# Minibinder replacements against an S-Ena type endospore appendage

The target is the S-Ena type endospore appendage from Chengkuizengella.

Target sequence: MSCYSSKSDVCCPISCAGIKLFPTQLILIKRCTPIRHACDNVEFNIFQTTLSPTSTELPKGFITVMNNSTECFMTVNVTENGNLPVPYQNIPPGGSITIEVNDLVSVDIVCNDGNDMPVAGAFCEGTFEADLQYSITK

Starting minibinder: SPRYYALYTNENGRRILEILRTYTDEVLYRIDLNKVDYDKVEIVFESEGDDHSVTLYIDGVEIFRV

The predicted pose of the binder on its target:
Amino acid sequence: MSCYSSKSDVCCPISCAGIKLFPTQLILIKRCTPIRHACDNVEFNIFQTTLSPTSTELPKGFITVMNNSTECFMTVNVTENGNLPVPYQNIPPGGSITIEVNDLVSVDIVCNDGNDMPVAGAFCEGTFEADLQYSITK
Amino acid sequence: SPRYYALYTNENGRRILEILRTYTDEVLYRIDLNKVDYDKVEIVFESEGDDHSVTLYIDGVEIFRV
């Protein structure tokens, strides 16, 4: 289910309700999290794994960041195991990006005017969606 | 094997959809959605082992695949 929230009330992903106790489990997590942060050129986190950054059970799948801001550009920094963060720079107001991820560790956002400067009094707004698969062994 | 991402922009009513290669940012396909008469645009990411692909469909018709 794609979350399309015009309300601060959260486009909620499908929760992880299907966990079964088998020797190996495959868990699909769908998440939709609203983004609202000052457009201040300061990085903030929107996804962080609870697993070790070197775990072999880190999730894979797809993430989407929608920039619903009126004035703010978003840069999306994606960190996967064994890699430096990969920036997807300057997503303009009204834009969106969908990224395939492997071994996802974190997703962080920077919001600014597109030239690494804050936009005083403005907020960057949007949606983070993730469709992630976890593999859990007994 | 290379992986990919998709970028949608809407700047002053110019609606551009691009498919790019991760790490290099090479634009593999670019389409101006204002020049296409469509009801639905879909991008499908698939992976099998180390093989990755992205397919663009417009109204169910495959337009581009990498």

All structures and effects on binding described here are predicted by computation, and none has been measured experimentally.

## The binder's loops and first strand

Round 1 makes T22R + D25N in the starting design, and the modelled interaction gets stronger. The binder's loop residue Thr22 only grazed target Tyr88. Arg22 reaches further, forming a salt bridge with target Glu80, lying against Ile99, and hydrogen bonding to Tyr88 and the Glu100 backbone. Binder Asn25 brushes target Tyr88, where Asp25 had no lasting contact. The pose shifts, and binder Arg3 gives up its own bonds to Glu80 and the Glu100 backbone. Both replacements enter the baseline, their separate contributions unresolved.

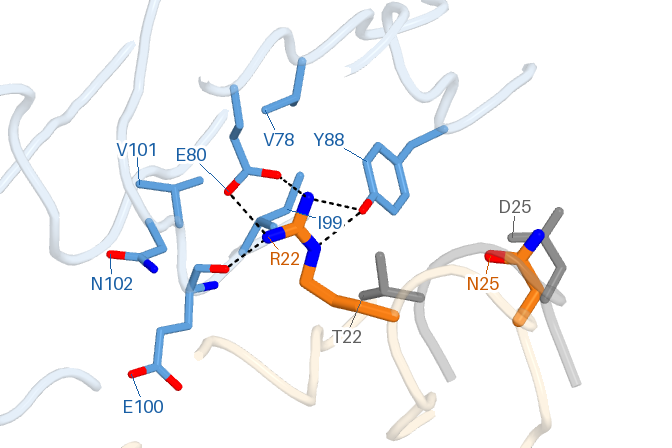
T22R + D25N, with old side chains in gray, new ones in orange, and target residues including Glu80, Tyr88, Ile99 and Glu100 in blue. Each close-up shows one of several predicted models, with close polar atoms joined by dashes; the text goes by what most predictions agree on, which may be fewer bonds.

Round 2 tries Y8Q + E48I, which leaves the modelled interaction about the same. In the binder's first strand, Gln8 loses the tyrosine's contact with target Gly95 but keeps the backbone hydrogen bond to Ser96. In its fourth strand, Ile48 drops the contact Glu48 made with target Lys20. Neither lost contact seems to matter much, and the baseline stays.

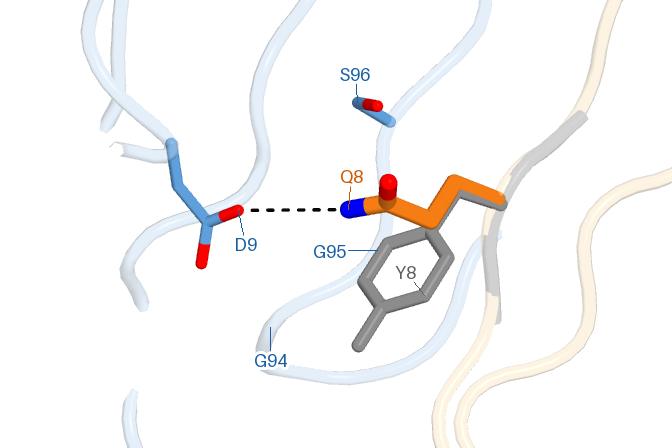
Y8Q beside target Asp9, Gly94, Gly95 and Ser96.

With Y38R in round 3, the modelled interaction strengthens. Neither tyrosine nor arginine at this binder loop position has a steady partner on the target at this stage. The binder moves, and its Ser47 loses a hydrogen bond to target Glu100. The contacts do not explain the gain. Arg38 is carried forward.

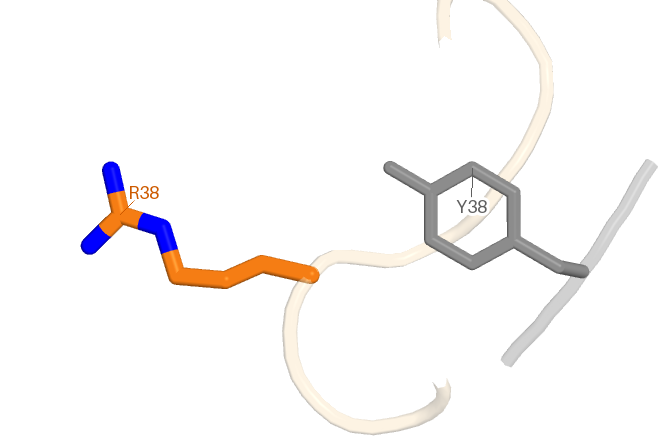
Y38R, with the old binder laid onto the new pose and no target residue near enough to draw.

Round 4 brings R22A, and the modelled interaction gets weaker. Alanine in this binder loop only skims target Tyr88, giving up the Glu80 salt bridge, the hydrogen bonds and the packing against Ile99. As the pose changes, binder Tyr4 loses its backbone bond to target Glu100, and binder Glu11 leaves target Pro92. This replacement isolates the value of Arg22, probably its length and its charged, hydrogen-donating tip. The baseline keeps it.

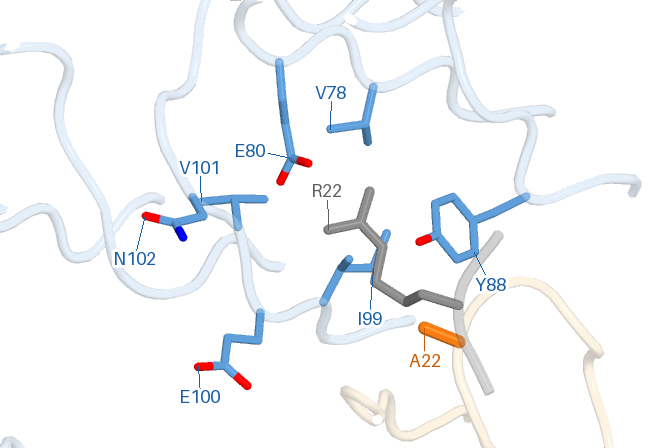
R22A among target residues including Glu80, Tyr88, Ile99 and Glu100.

In round 5, R3N + E11S weakens the modelled interaction. The binder's Arg3, just before the first strand, lay across target Glu100 and Asn102, whereas Asn3 hardly reaches Glu100. At the strand's far end, Ser11 keeps only a trace of the contact Glu11 had with target Pro92. Binder Arg22 gains packing against target Tyr88, which does not compensate. Lost reach at either position could be the cause, and neither replacement is kept.

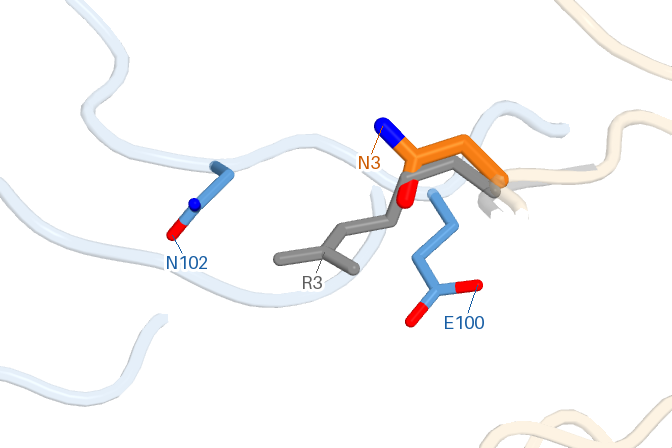
R3N next to target Glu100 and Asn102.

## The fourth strand and the surface around target Thr98

Round 6 combines E11I + I43W + F45Y + S47L, giving a weaker modelled interaction. Binder Ile11 still rests on target Pro92, and Trp43, like Ile43, finds no steady partner. Binder Phe45 sat against target Phe62 and Thr98, but in the shifted pose Tyr45 merely brushes target Lys20. Leu47 trades the serine's faint contact with target Glu100 for faint ones with target Lys20 and Phe22. Losing the phenylalanine's packing is a plausible cause, though it is not isolated. The set is dropped.

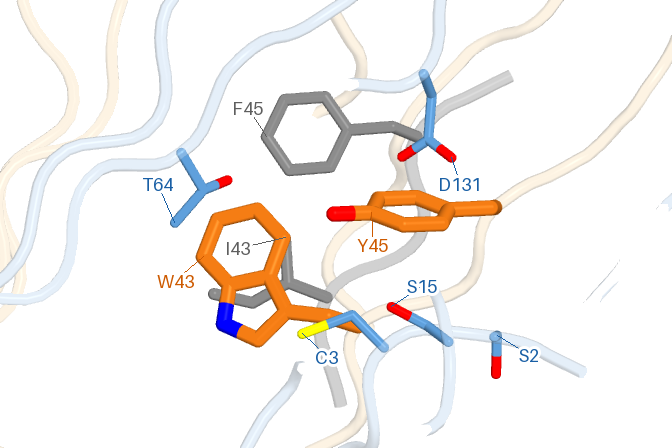
F45Y and I43W with target Ser2, Cys3, Ser15, Thr64 and Asp131, the old binder laid onto the new pose.

E46D, in round 7, makes no real difference to the modelled interaction. Glu46 in the binder's fourth strand only grazed target Phe62, and the shorter aspartate loses even that. So marginal a contact appears dispensable. The baseline retains Glu46.

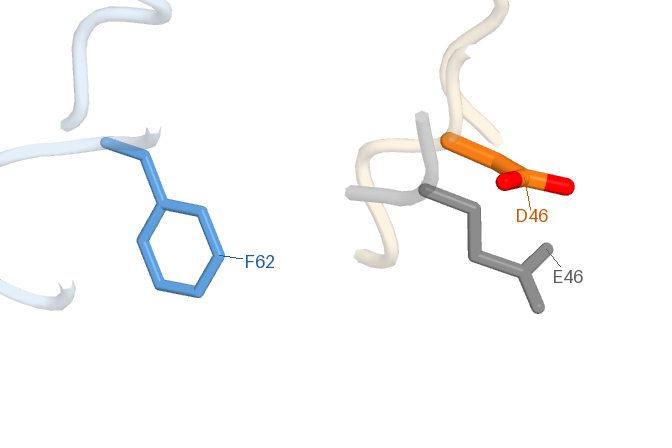
E46D near target Phe62.

Round 8 tests F45Q alone, and the modelled interaction becomes far weaker. The binder's Phe45 covered target Phe62 and Thr98, but with glutamine there the binder can no longer be placed reliably. A flexible polar amide is presumably a poor substitute for a flat nonpolar ring against an aromatic side chain and a threonine methyl group. Phe45 stays.

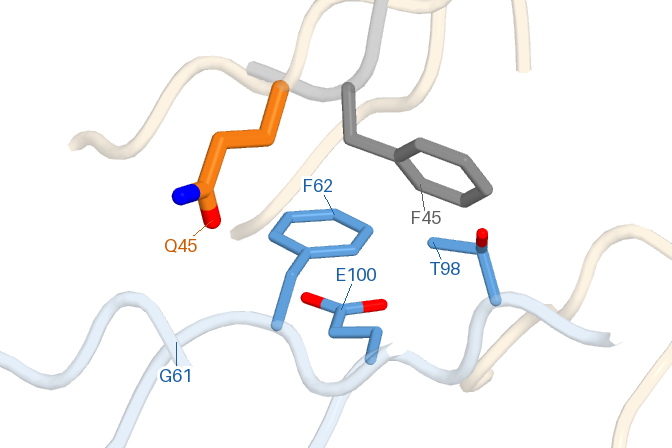
F45Q with target Gly61, Phe62, Thr98 and Glu100.

Round 9 introduces A6E + L7A + I43L + F45W, and the modelled interaction weakens sharply. In the baseline, binder Ala6 pairs its backbone with target Thr98, Leu7 leans on target Ile97, Phe45 meets target Phe62 and Thr98, and Ile43 has no stable contact. The variant has no trustworthy pose to compare. A new charge beside the strand pairing, a trimmed nonpolar side chain or an oversized ring could each be responsible. None is adopted.

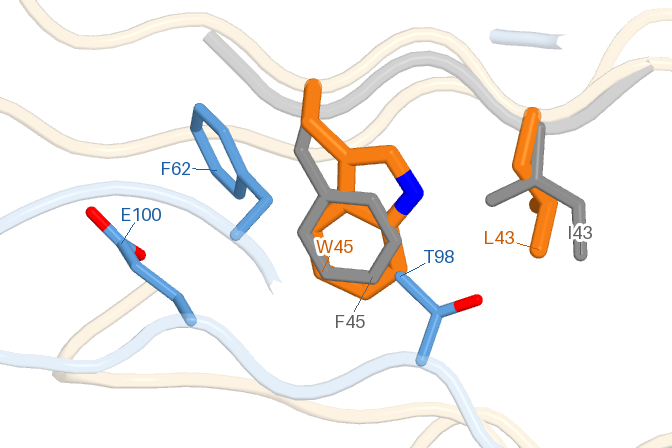
F45W and I43L laid onto the earlier design's pose, with target Phe62, Thr98 and Glu100.

A6I + F45E in round 10 also makes the modelled interaction much weaker. No dependable placement emerges, so the fate of binder Ala6's backbone bond to target Thr98 is unknown. Glutamate at binder position 45 would put a charge where the ring met target Phe62 and Thr98, close to the acidic Glu100. That reading fits round 8, although the bulkier Ile6 may share the blame. The baseline stands.

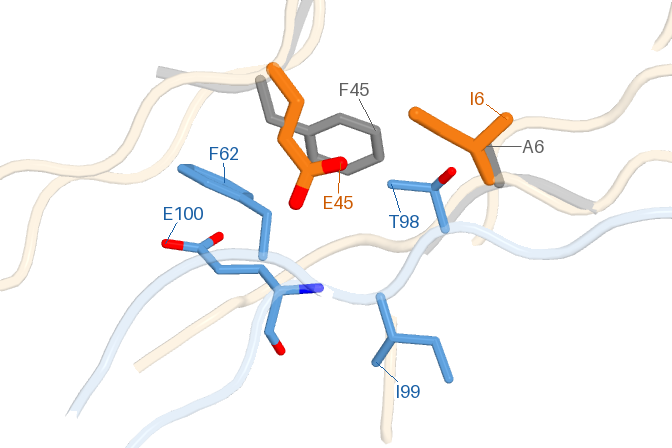
F45E and A6I laid onto the earlier design's pose, with target Phe62, Thr98, Ile99 and Glu100.

After E46L in round 11, the modelled interaction is essentially unchanged. Although nonpolar, leucine does not settle against target Phe62, which the glutamate lightly touched. Binder Ser47 regains its hydrogen bond to target Glu100 without evident benefit. As with aspartate, position 46 looks peripheral, and the replacement is not kept.

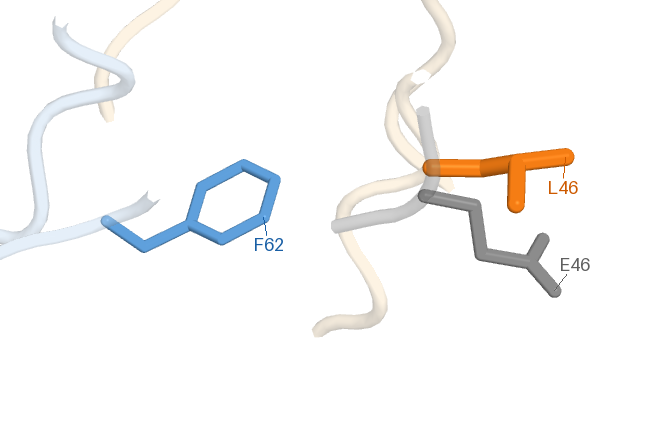
E46L near target Phe62.

## The binder's N-terminal end

Round 12 makes Y4N, and the modelled interaction gets far weaker. Tyr4 opens the binder's first strand with a backbone hydrogen bond to target Glu100, while Asn4 holds no steady contact. In the altered pose, binder Arg22 loses target Ile99 and the Glu100 backbone, and binder Glu11 loses target Pro92. New contacts from binder Leu7 to target Ile91 and binder Ser47 to Glu100 do not offset this. Tyrosine favors strand geometry more than asparagine does, so it may hold the backbone in position for pairing. Tyr4 remains.

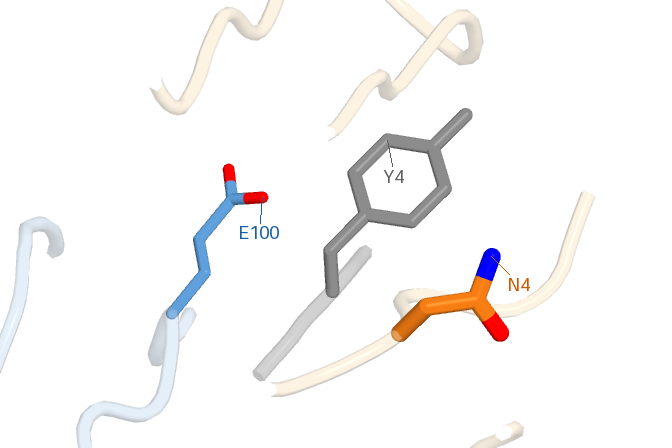
Y4N beside target Glu100.

In round 13, R3M yields a stronger modelled interaction. Met3 in the binder's opening loop lies against target Glu100 and Asn102, as arginine did, and binder Ile43 gains contact with target Ile14. Arg3 lost its salt bridge in round 1, so methionine may offer similar flexible reach without an unpaired charge. Met3 joins the baseline.

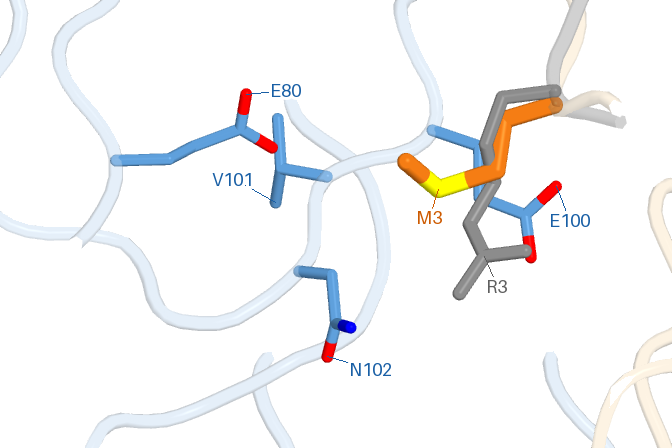
R3M with target Glu80, Glu100, Val101 and Asn102.

## Around target Pro13 and Ser15

Round 14 applies A6V + R38K + V41I + F45M, and the modelled interaction is greatly weakened. Binder Val6 preserves the backbone bond to target Thr98. In the baseline, binder Arg38 now rests against target Pro13 and Val41 grazes it, but neither Lys38 nor Ile41 keeps that contact. Binder Met45 touches target Phe62 and Thr98, where the baseline's Phe45 touches Thr98, and binder Ser47 recovers its bond to target Glu100. Losing Pro13, losing the rigid ring or enlarging position 6 could each contribute. The set is discarded.

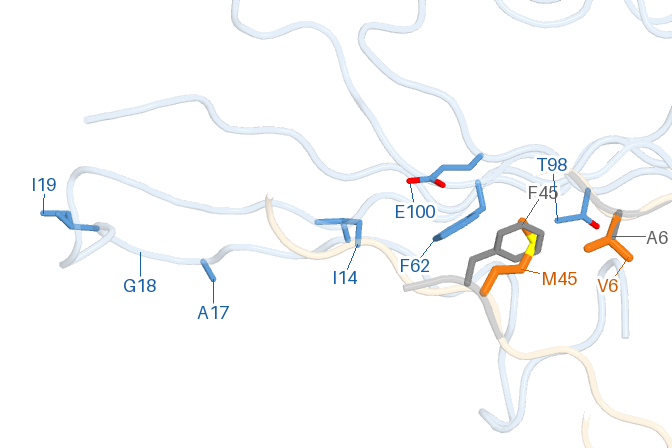
F45M and A6V among target residues including Ile14, Ile19, Phe62, Thr98 and Glu100.

With L20K + E42N in round 15, the modelled interaction holds about level. Binder positions 20 and 42, in the second and fourth strands, have no persistent target contact before or after. Binder Ile43 loses its contact with target Ile14 at no apparent cost, suggesting that this contact is minor. The baseline is unchanged.

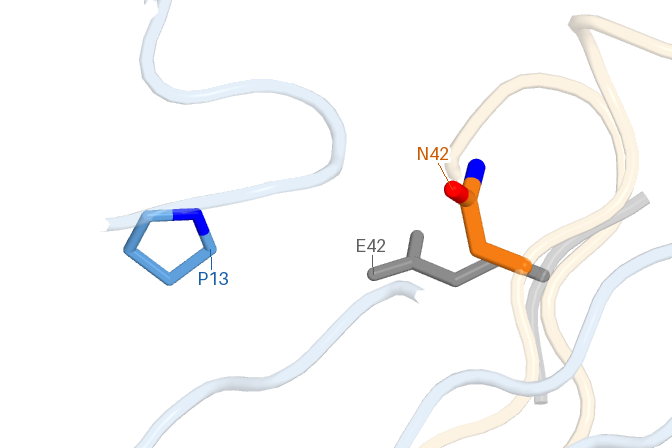
E42N near target Pro13.

Round 16 joins E11R + N12G + Y23G + E42N, and the modelled interaction grows stronger. Binder Arg11 rests on target Pro92 as glutamate did, and loop position 12 stays out of contact. Gly23 surrenders the tyrosine's hydrogen bond to target Glu80 and its packing against Val86. Binder Asn42 now skims target Ser15, and binder Met3 adds contact with target Val101. The glycines may relax the loops, or the more positive charge may suit an acidic target, but the contacts single out no cause. All the replacements pass into the baseline.

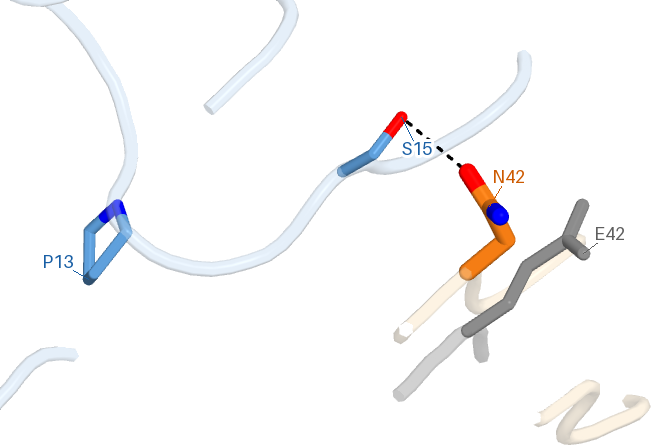
E42N with target Pro13 and Ser15.

## Beside target Val101 and Asn102

Round 17 tries M3Y, and the modelled interaction weakens. Binder Tyr3 still lies against target Glu100 and Asn102 and adds a hydrogen bond to Asn102, but the Val101 contact disappears and the pose moves. The rigid ring probably follows this surface less well than methionine, outweighing the new bond. Met3 is retained.

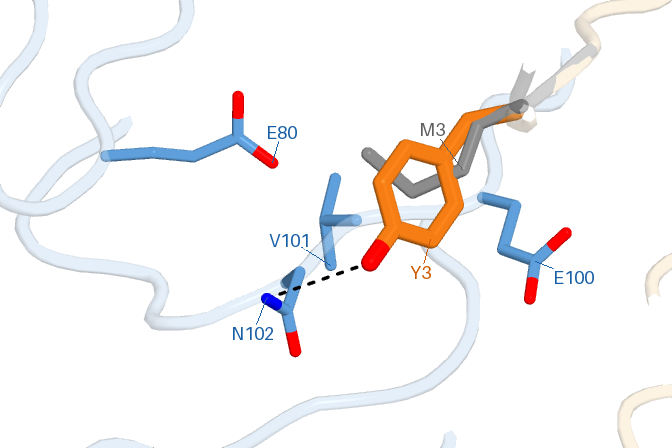
M3Y with target Glu80, Glu100, Val101 and Asn102.

## The whole interface

The best design is the baseline from round 16, carrying R3M + E11R + N12G + T22R + Y23G + D25N + Y38R + E42N. Its modelled interaction is far stronger than the starting design's, and its interface is predicted with confidence.

Final sequence: SPMYYALYTNRGGRRILEILRRGTNEVLYRIDLNKVDRDKVNIVFESEGDDHSVTLYIDGVEIFRV

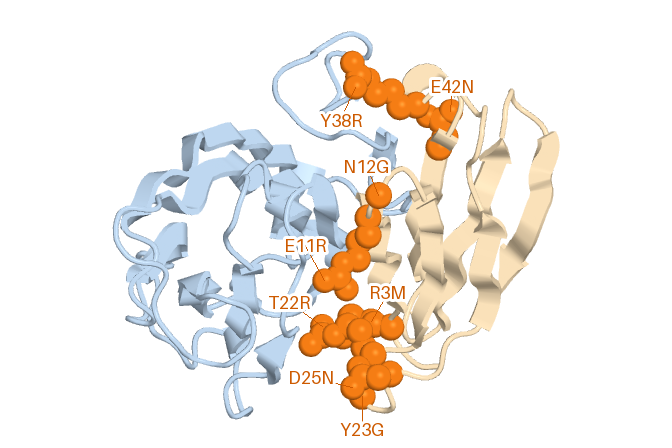
The final complex, with the target in pale blue, the binder in pale orange and side chains that differ from the start as orange spheres.

The predictions favor a binder strand paired along the target's strand, with the backbones of binder Tyr4, Ala6 and Tyr8 bonded to target Glu100, Thr98 and Ser96. Alongside, binder Tyr5 covers target Tyr88, Ile97 and Ile99, Leu7 meets target Ile97, and Thr9 and Arg11 rest on target Pro92.

Among binder side chains, they favor arginine at 22 to reach target Glu80, Tyr88, Ile99 and the Glu100 backbone, a strand-forming residue such as tyrosine at 4, and a long, flexible, uncharged one such as methionine at 3. They also favor phenylalanine at 45, which ends up against target Thr98 and Glu100. Every design lacking it fares worse, though only glutamine is tested alone. Arginine is preferred to tyrosine at 38, near target Pro13, for unclear reasons. Binder His52 bonds to target Glu100, and the backbone of binder Ile43 pairs with target Ser15.

The predictions argue against truncating binder Arg22, placing asparagine at 4 or tyrosine at 3, and making position 45 polar. They are largely indifferent to the replacements tried at binder positions 8, 20, 46 and 48.